# Reading the interface between a minibinder and cytochrome c553

The starting design is a 74-residue minibinder whose two helices lie against cytochrome c553 from Mycobacteriaceae.

Target sequence: MTAPSYSAVHARVQNARGRARRHACIDCGRPARQWSYDHADPAELVDARGMEYSTDPTHYDPRCNPCHRAFDSAYRKQGIPRLHALAAELEPQIRAAIAARKEARKASDVLAVEYWDDELERLSAPLRNDPRAERTA

Starting binder: MSKLDELKEQFDAYAGNFFKDMDQILENNIRDKLNGETDLSDEQIEQVIKNHEASRARHAAKFERLFEKIFGGQ

Backbone model:
Amino acid sequence: MTAPSYSAVHARVQNARGRARRHACIDCGRPARQWSYDHADPAELVDARGMEYSTDPTHYDPRCNPCHRAFDSAYRKQGIPRLHALAAELEPQIRAAIAARKEARKASDVLAVEYWDDELERLSAPLRNDPRAERTA
Amino acid sequence: MSKLDELKEQFDAYAGNFFKDMDQILENNIRDKLNGETDLSDEQIEQVIKNHEASRARHAAKFERLFEKIFGGQ
């Protein structure tokens, strides 16, 4: 099975809900121009060009071009896609460290608890120093 | 507060900054209305506010699920 492409999903939204221009922009109320991905789908996909999208048409809002640009800029400015990707990369390591610390606490192994506390700090440092402020790629 | 709880709070702060920027988009559009930059009715502005609240709720749900994916099971 292959997930629908970005373009195929936009065609699906248009077929199901009509052209975006027949709706008011959700941000400003002026006529919309595009079906804008809301960036709120926990199961979002990333296409080959790096564009986030959803296969669920209910995650698309009508937006005029200026509001669409402002919304996407706010999303990129805060680095949410990079934060999401970094968190997903670190998740298995964070889960493993939390589990190891829990076992160390259960065993009353004070040195192991300190070790895993330090490891959790190290694993979380990229999140604490989130490139959103620096906008690194 | 544990170091893990601090990390959770920082993750929430980054999500909250996105919500702050979304709120700024709404504020700018309301300001344009009040300055006469649009001819939208009061009812249309109320719908924009309602849409904003719904959008905020969808994003909150996404960040809760992402948070659970990363930190759940503790």
């Amino acid at each position: 099975m292959t997930a629908p492409s970005y373009s195929a999903v936009h065609a699906r939204v248009q077929n199901a809900r009509g052209r975006a221009r027949r709706h008011a922009c959700i941000d400003c109320g002026r006529p919309a121009r595009q079906w804008s991905y809301d960036h709120a789908d926990p199961a979002e996909l990333v296409d080959a060009r790096g564009m986030e999208y959803s296969t669920d048409p209910t995650h698309y809002d009508p937006r005029c071009n200026p509001c669409h640009r402002a919304f996407d800029s706010a999303y990129r400015k805060q680095g949410i896609p990079r934060l999401h990707a970094l968190a997903a990369e670190l998740e298995p390591q964070i889960r493993a460290a939390i589990a190891a610390r829990k076992e160390a606490r259960k065993a009353s192994d004070v040195l192991a608890v300190e070790y895993w506390d330090d490891e959790l700090e190290r694993l979380s440092a990229p999140l604490r120093n989130d490139p959103r402020a620096e906008r690194t790629a | 507060m544990s170091k893990l709880d601090e990390l959770k709070e920082q993750f929430d702060a980054y999500a909250g900054n996105f919500f702050k920027d979304m709120d700024q988009i709404l504020e700018n559009n309301i300001r344009d209305k009040l300055n006469g930059e649009t001819d939208l009715s009061d009812e249309q502005i109320e719908q924009v506010i309602k849409n904003h609240e719904a959008s905020r709720a969808r994003h909150a749900a996404k960040f809760e699920r992402l948070f659970e994916k990363i930190f759940g099971g503790q």

On the binder's first helix, Phe18 nestles among the target's Phe71, Ala74, Tyr75, Gln78 and Ile80. The second helix runs from the target's Ile26 loop, past an acidic patch around Asp38, to the helix bearing His84 and Ala87.

All structures and binding outcomes here come from computation, not experiment. Each mutant is compared with the parent, the best design so far, and replaces it only if predicted to be better.

## 1. What does N17K do at the edge of the first helix?

The binder's Asn17 rests on the target's Gln78. With lysine there, predicted binding is essentially unchanged. Lys17 keeps that contact and hydrogen-bonds to the backbone of target Ala133, but binder Phe18 and Asp21 stop packing on Gln78, so gains and losses may cancel.

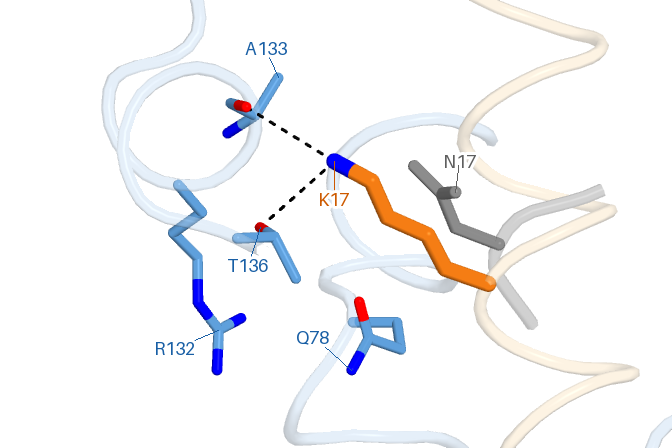
N17K near Gln78 and Ala133, with the old side chain gray, the new one orange and target residues blue. The close-ups each come from a single predicted structure, whose polar contacts are dashed; the text counts only contacts that most of the models share.

## 2. How do Q10L and R58Y fare together?

Binder Gln10 packs against target Arg128, while binder Arg58 forms salt bridges with target Asp38 and Asp61. The pair is predicted to diminish binding. No reliable pose emerges, and neither substitution can be singled out.

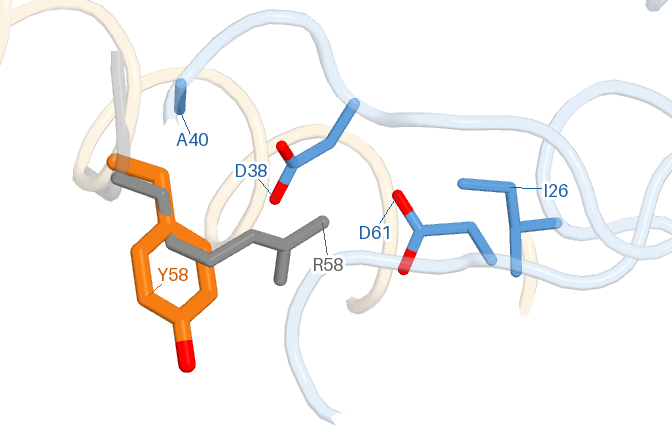
R58Y beside the target's Asp38, Ala40 and Asp61.

## 3. Does R58V change the picture?

This time Arg58 alone is replaced, removing its salt bridges to the target's two aspartates. The calculation sees little difference. Val58 only grazes target Ala40, while binder Asn51 gains a hydrogen bond to the backbone of target Ile26. The bridges appear dispensable, perhaps because water competes for these charges.

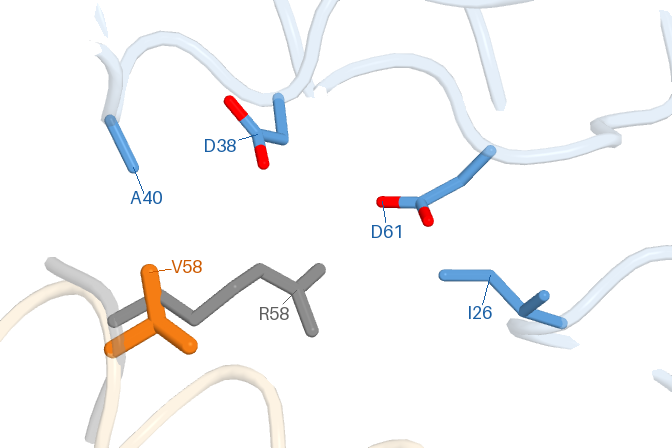
R58V with the target's Asp38, Ala40 and Asp61.

## 4. What about R58Y with K62R?

Alongside Arg58 and its salt bridges, this mutant changes binder Lys62, which pairs with target Glu44, packs on Ala40 and hydrogen-bonds to Tyr75 and the His39 backbone. The calculation disfavors it and finds no dependable pose. Since valine is tolerated at 58, tyrosine's bulk is a suspect, though R58Y is never tested alone.

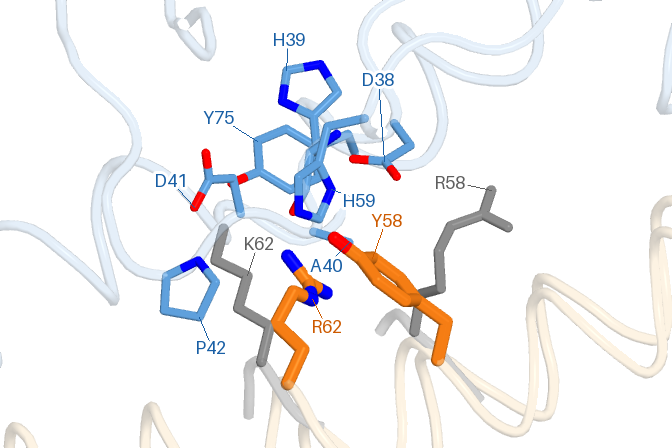
K62R and R58Y laid onto the earlier design's pose, near the target's Asp38, His39, Ala40 and Tyr75.

## 5. Does N17Q make a difference?

The binder's Asn17, lying against target Gln78, grows by one carbon. Predicted binding holds about level. Gln17 keeps the contact while neighboring Phe18 loses its own with Gln78. Position 17 seems indifferent among these polar side chains.

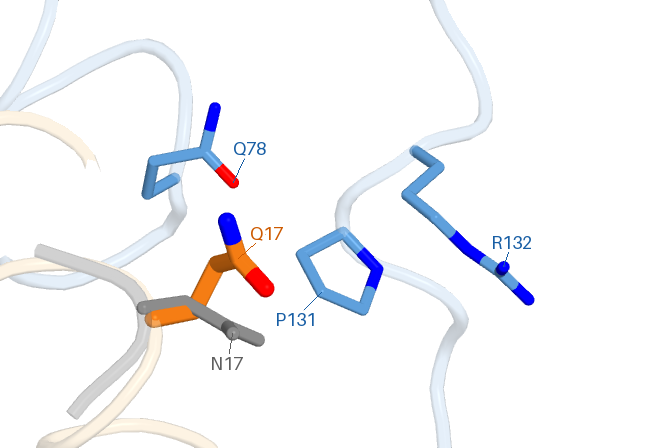
N17Q beside the target's Gln78, Pro131 and Arg132.

## 6. Can F18W and M22A redistribute the bulk?

Binder Phe18 fills the patch around target Phe71, Tyr75 and Ile80, and binder Met22 also leans on Phe71. Enlarging one while shrinking the other is predicted to diminish binding. The pose is too uncertain to read; tryptophan might crowd the patch, or alanine might leave a gap.

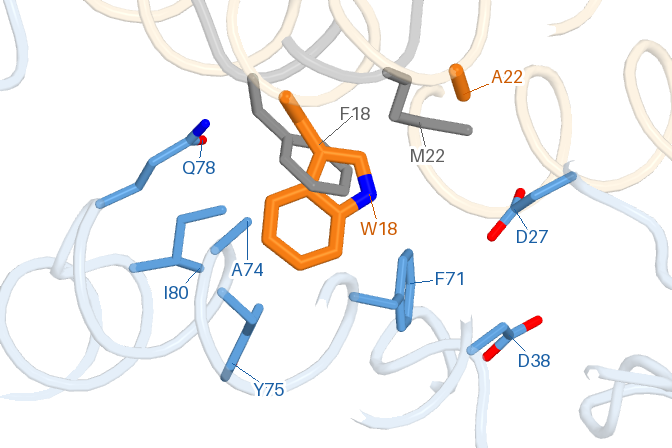
F18W and M22A near the target's Phe71, Ala74, Tyr75 and Ile80.

## 7. What follows from M22L?

Here the only change is to the binder's Met22, which packs on target Phe71. Leucine is favored by the calculation, and this mutant becomes the parent. Leu22 retains the contact, while binder Asn51 gains a hydrogen bond to the target's Ile26 backbone and binder Ile70 reaches target Glu91. Being less flexible than methionine, leucine may settle against the ring at a lower cost.

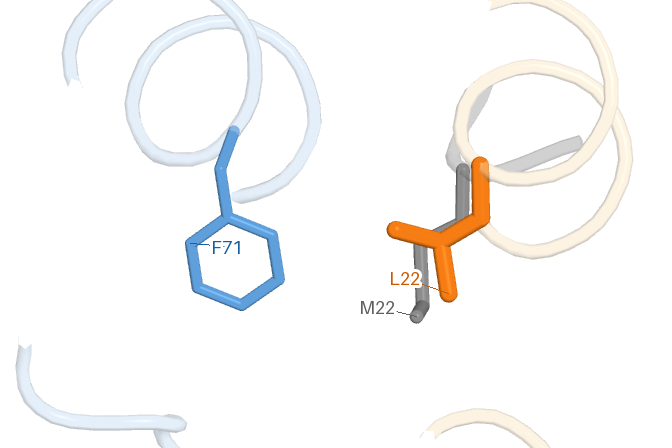
M22L against the target's Phe71.

## 8. How does K3I play out?

In the parent, binder Lys3 packs against target Glu121 and forms a salt bridge with it. The substitution is predicted to boost binding and is carried forward. Ile3 still touches Glu121, but the bridge is gone, as are binder Leu4's contact with target Ile98 and binder Tyr14's with target Asp130. These contacts leave the gain unexplained.

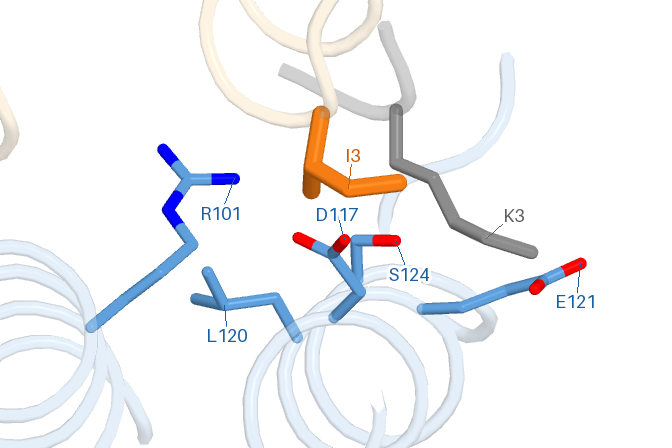
K3I near the target's Leu120, Glu121 and Ser124.

## 9. What happens with V48A?

The binder's Val48 sits on Asp27 and Cys28 in a target loop. The calculation disfavors trimming it. Ala48 merely brushes target Ile26 and Asp27, and a new hydrogen bond from binder Gln44 to the target's Gly29 backbone apparently cannot make up for the lost packing.

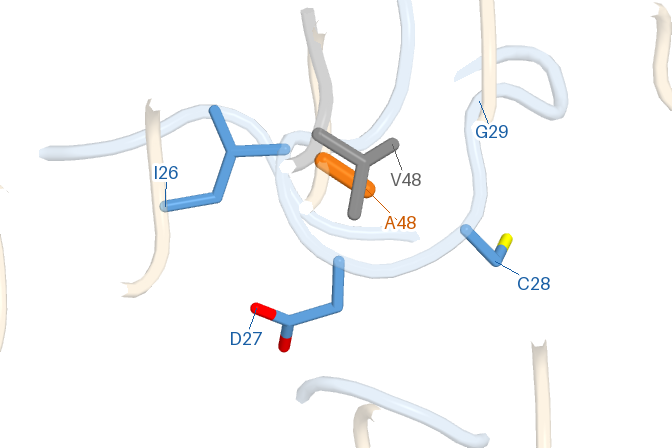
V48A at the target loop from Ile26 to Gly29.

## 10. And V48Y with K69E?

Binder Val48 covers target Asp27 and Cys28, and binder Lys69 hydrogen-bonds through its backbone to target Arg95. Predicted binding falls sharply, with no trustworthy pose. Tyrosine could be too large for the loop, or glutamate could be repelled by the target's nearby Glu91.

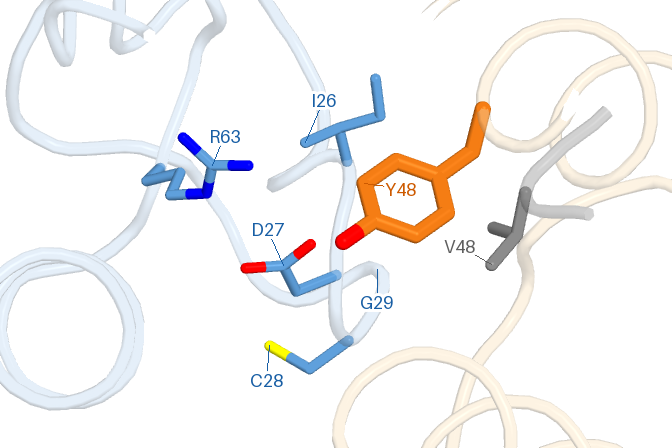
V48Y beside the target's Ile26, Asp27 and Cys28.

## 11. What does L22R do next to an aromatic ring?

The parent's Leu22 lies against target Phe71. Arginine here is predicted to diminish binding. It still packs on the ring, but binder Asn17, Asp21 and Val48 lose packing against target Gln78, Ala74 and Asp27, respectively. A long, charged side chain probably suits this nonpolar spot poorly.

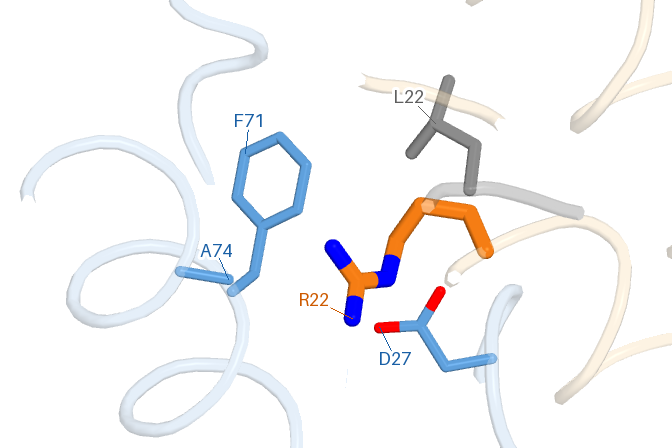
L22R with the target's Asp27, Phe71 and Ala74.

## 12. Does Y14F matter?

This substitution removes the hydroxyl from binder Tyr14, which packs on target Leu83. The mutant is disfavored by the calculation. Phe14 keeps that contact, while distant binder Lys69 loses its backbone hydrogen bond to target Arg95. The hydroxyl seems useful, though the parent's contacts do not show why.

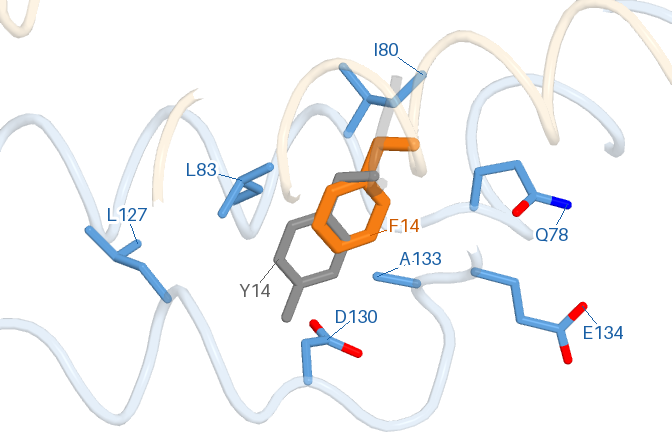
Y14F near the target's Ile80, Leu83 and Asp130.

## 13. How do D21E and L22F combine?

Binder Asp21 packs on target Ala74 and hydrogen-bonds to Gln78, next to where binder Leu22 meets target Phe71. Enlarging both is predicted to diminish binding greatly. Phe22 still reaches Phe71, but Glu21 makes only glancing contact with Gln78. The lost hydrogen bond, the added bulk or both could be responsible.

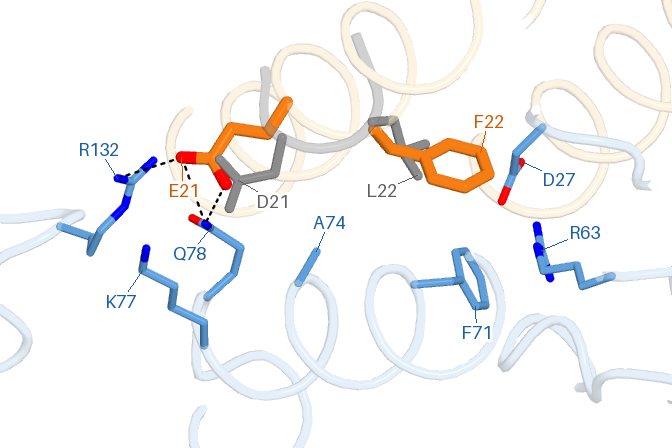
D21E and L22F facing the target's Phe71, Ala74 and Gln78.

## 14. What is the effect of N29K?

The binder's Asn29 hydrogen-bonds to the backbone of target Asp27 and packs on Cys28. The calculation strongly disfavors lysine and cannot place the mutant with confidence. A short amide may fit this loop in a way a long, charged side chain cannot.

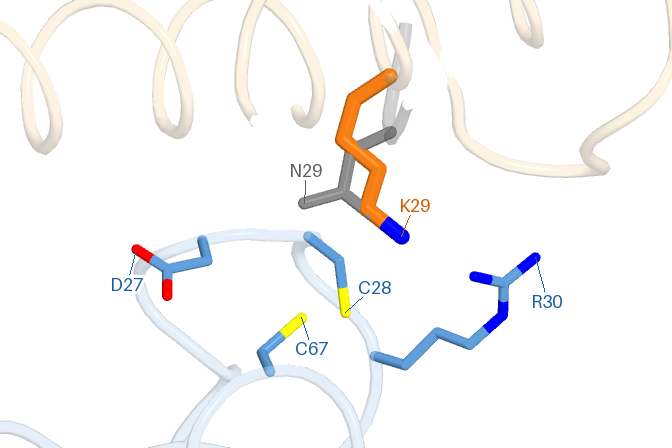
N29K near the target's Asp27, Cys28 and Arg30.

## 15. Can H59Q stand in at the acidic patch?

Binder His59 hydrogen-bonds to the backbone of target Asp38 and packs on Ala40 and Phe71. Predicted binding hardly moves, so the parent stays. Gln59 keeps the hydrogen bond without the packing, suggesting that the bond may matter more than the ring.

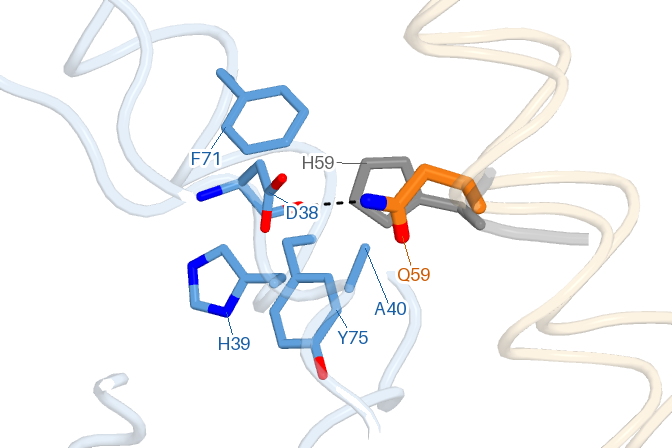
H59Q with the target's Asp38, Ala40 and Phe71.

## 16. What comes of I3K with F63I?

Binder Ile3, resting on target Glu121, reverts to lysine, while binder Phe63, resting on target Ile80, becomes isoleucine. This is predicted to boost binding greatly, giving a new parent. Lys3 scarcely meets Glu121, and Ile63 only skims target Ile80 and Leu83. However, binder Tyr14 now packs on target Ile80 and Arg128, and binder Phe11 on target Leu127.

This mutant differs from mutant 7 only by F63I, so the gain points to that substitution. The smaller side chain may make room for the first helix to settle differently.

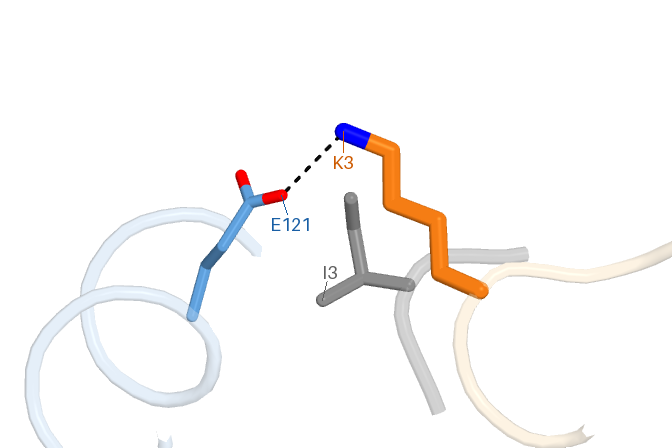
I3K beside the target's Glu121, with the old binder laid onto the new pose.

## 17. How does the interface respond to L66E?

Binder Leu66 packs against the target's Leu83, His84 and Ala87. Glutamate is heavily disfavored by the calculation. It hydrogen-bonds to His84 but loses the other two contacts, and the pose shifts, parting binder Phe11 from target Leu127. One hydrogen bond probably cannot repay putting a charge on this largely nonpolar surface.

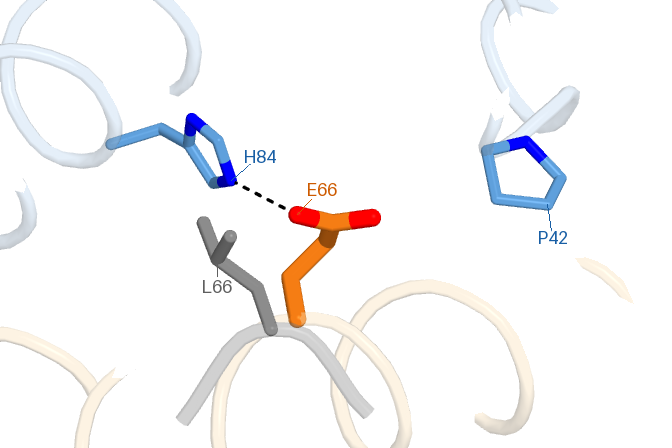
L66E near the target's Pro42 and His84, with the old binder laid onto the new pose.

## What this target wants

The best design is mutant 16, carrying M22L and F63I. It has a confidently modelled interface and is predicted to bind far better than the starting design.

Final binder: MSKLDELKEQFDAYAGNFFKDLDQILENNIRDKLNGETDLSDEQIEQVIKNHEASRARHAAKIERLFEKIFGGQ

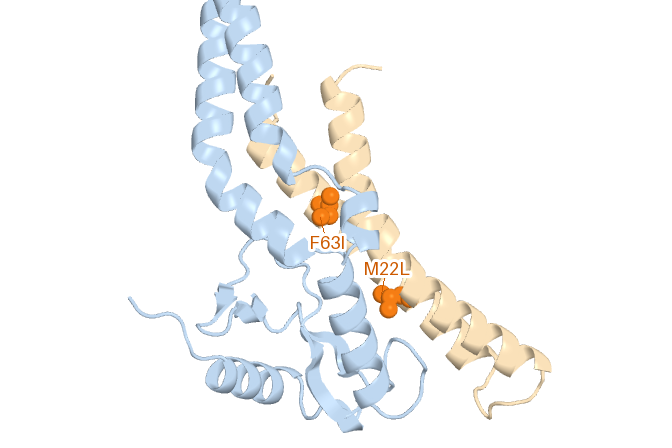
The final complex, with the target pale blue, the binder pale orange and side chains that differ from the start as orange spheres.

The predictions favor a nonpolar core of well-matched sizes: binder Phe18 and Leu22 against target Phe71, Leu66 against target Leu83 and Ala87, and isoleucine over phenylalanine at binder position 63. They prefer tyrosine at binder position 14, which in the final model hydrogen-bonds to the backbone of target Leu127 and Arg128. At the target's Asp27 loop, they favor the binder's short Asn29 amide and branched Val48.

Binder Lys62 keeps its salt bridge to target Glu44 in the final model, though it is never varied alone. There is more freedom at binder positions 17, 58 and 59, where some substitutions barely register. The calculations argue against arginine at 22, lysine at 29, glutamate at 66, alanine at 48 and phenylalanine at 14. Larger aromatics at 18, 22, 48 and 58 deserve caution too, although each appears only in a disfavored pair.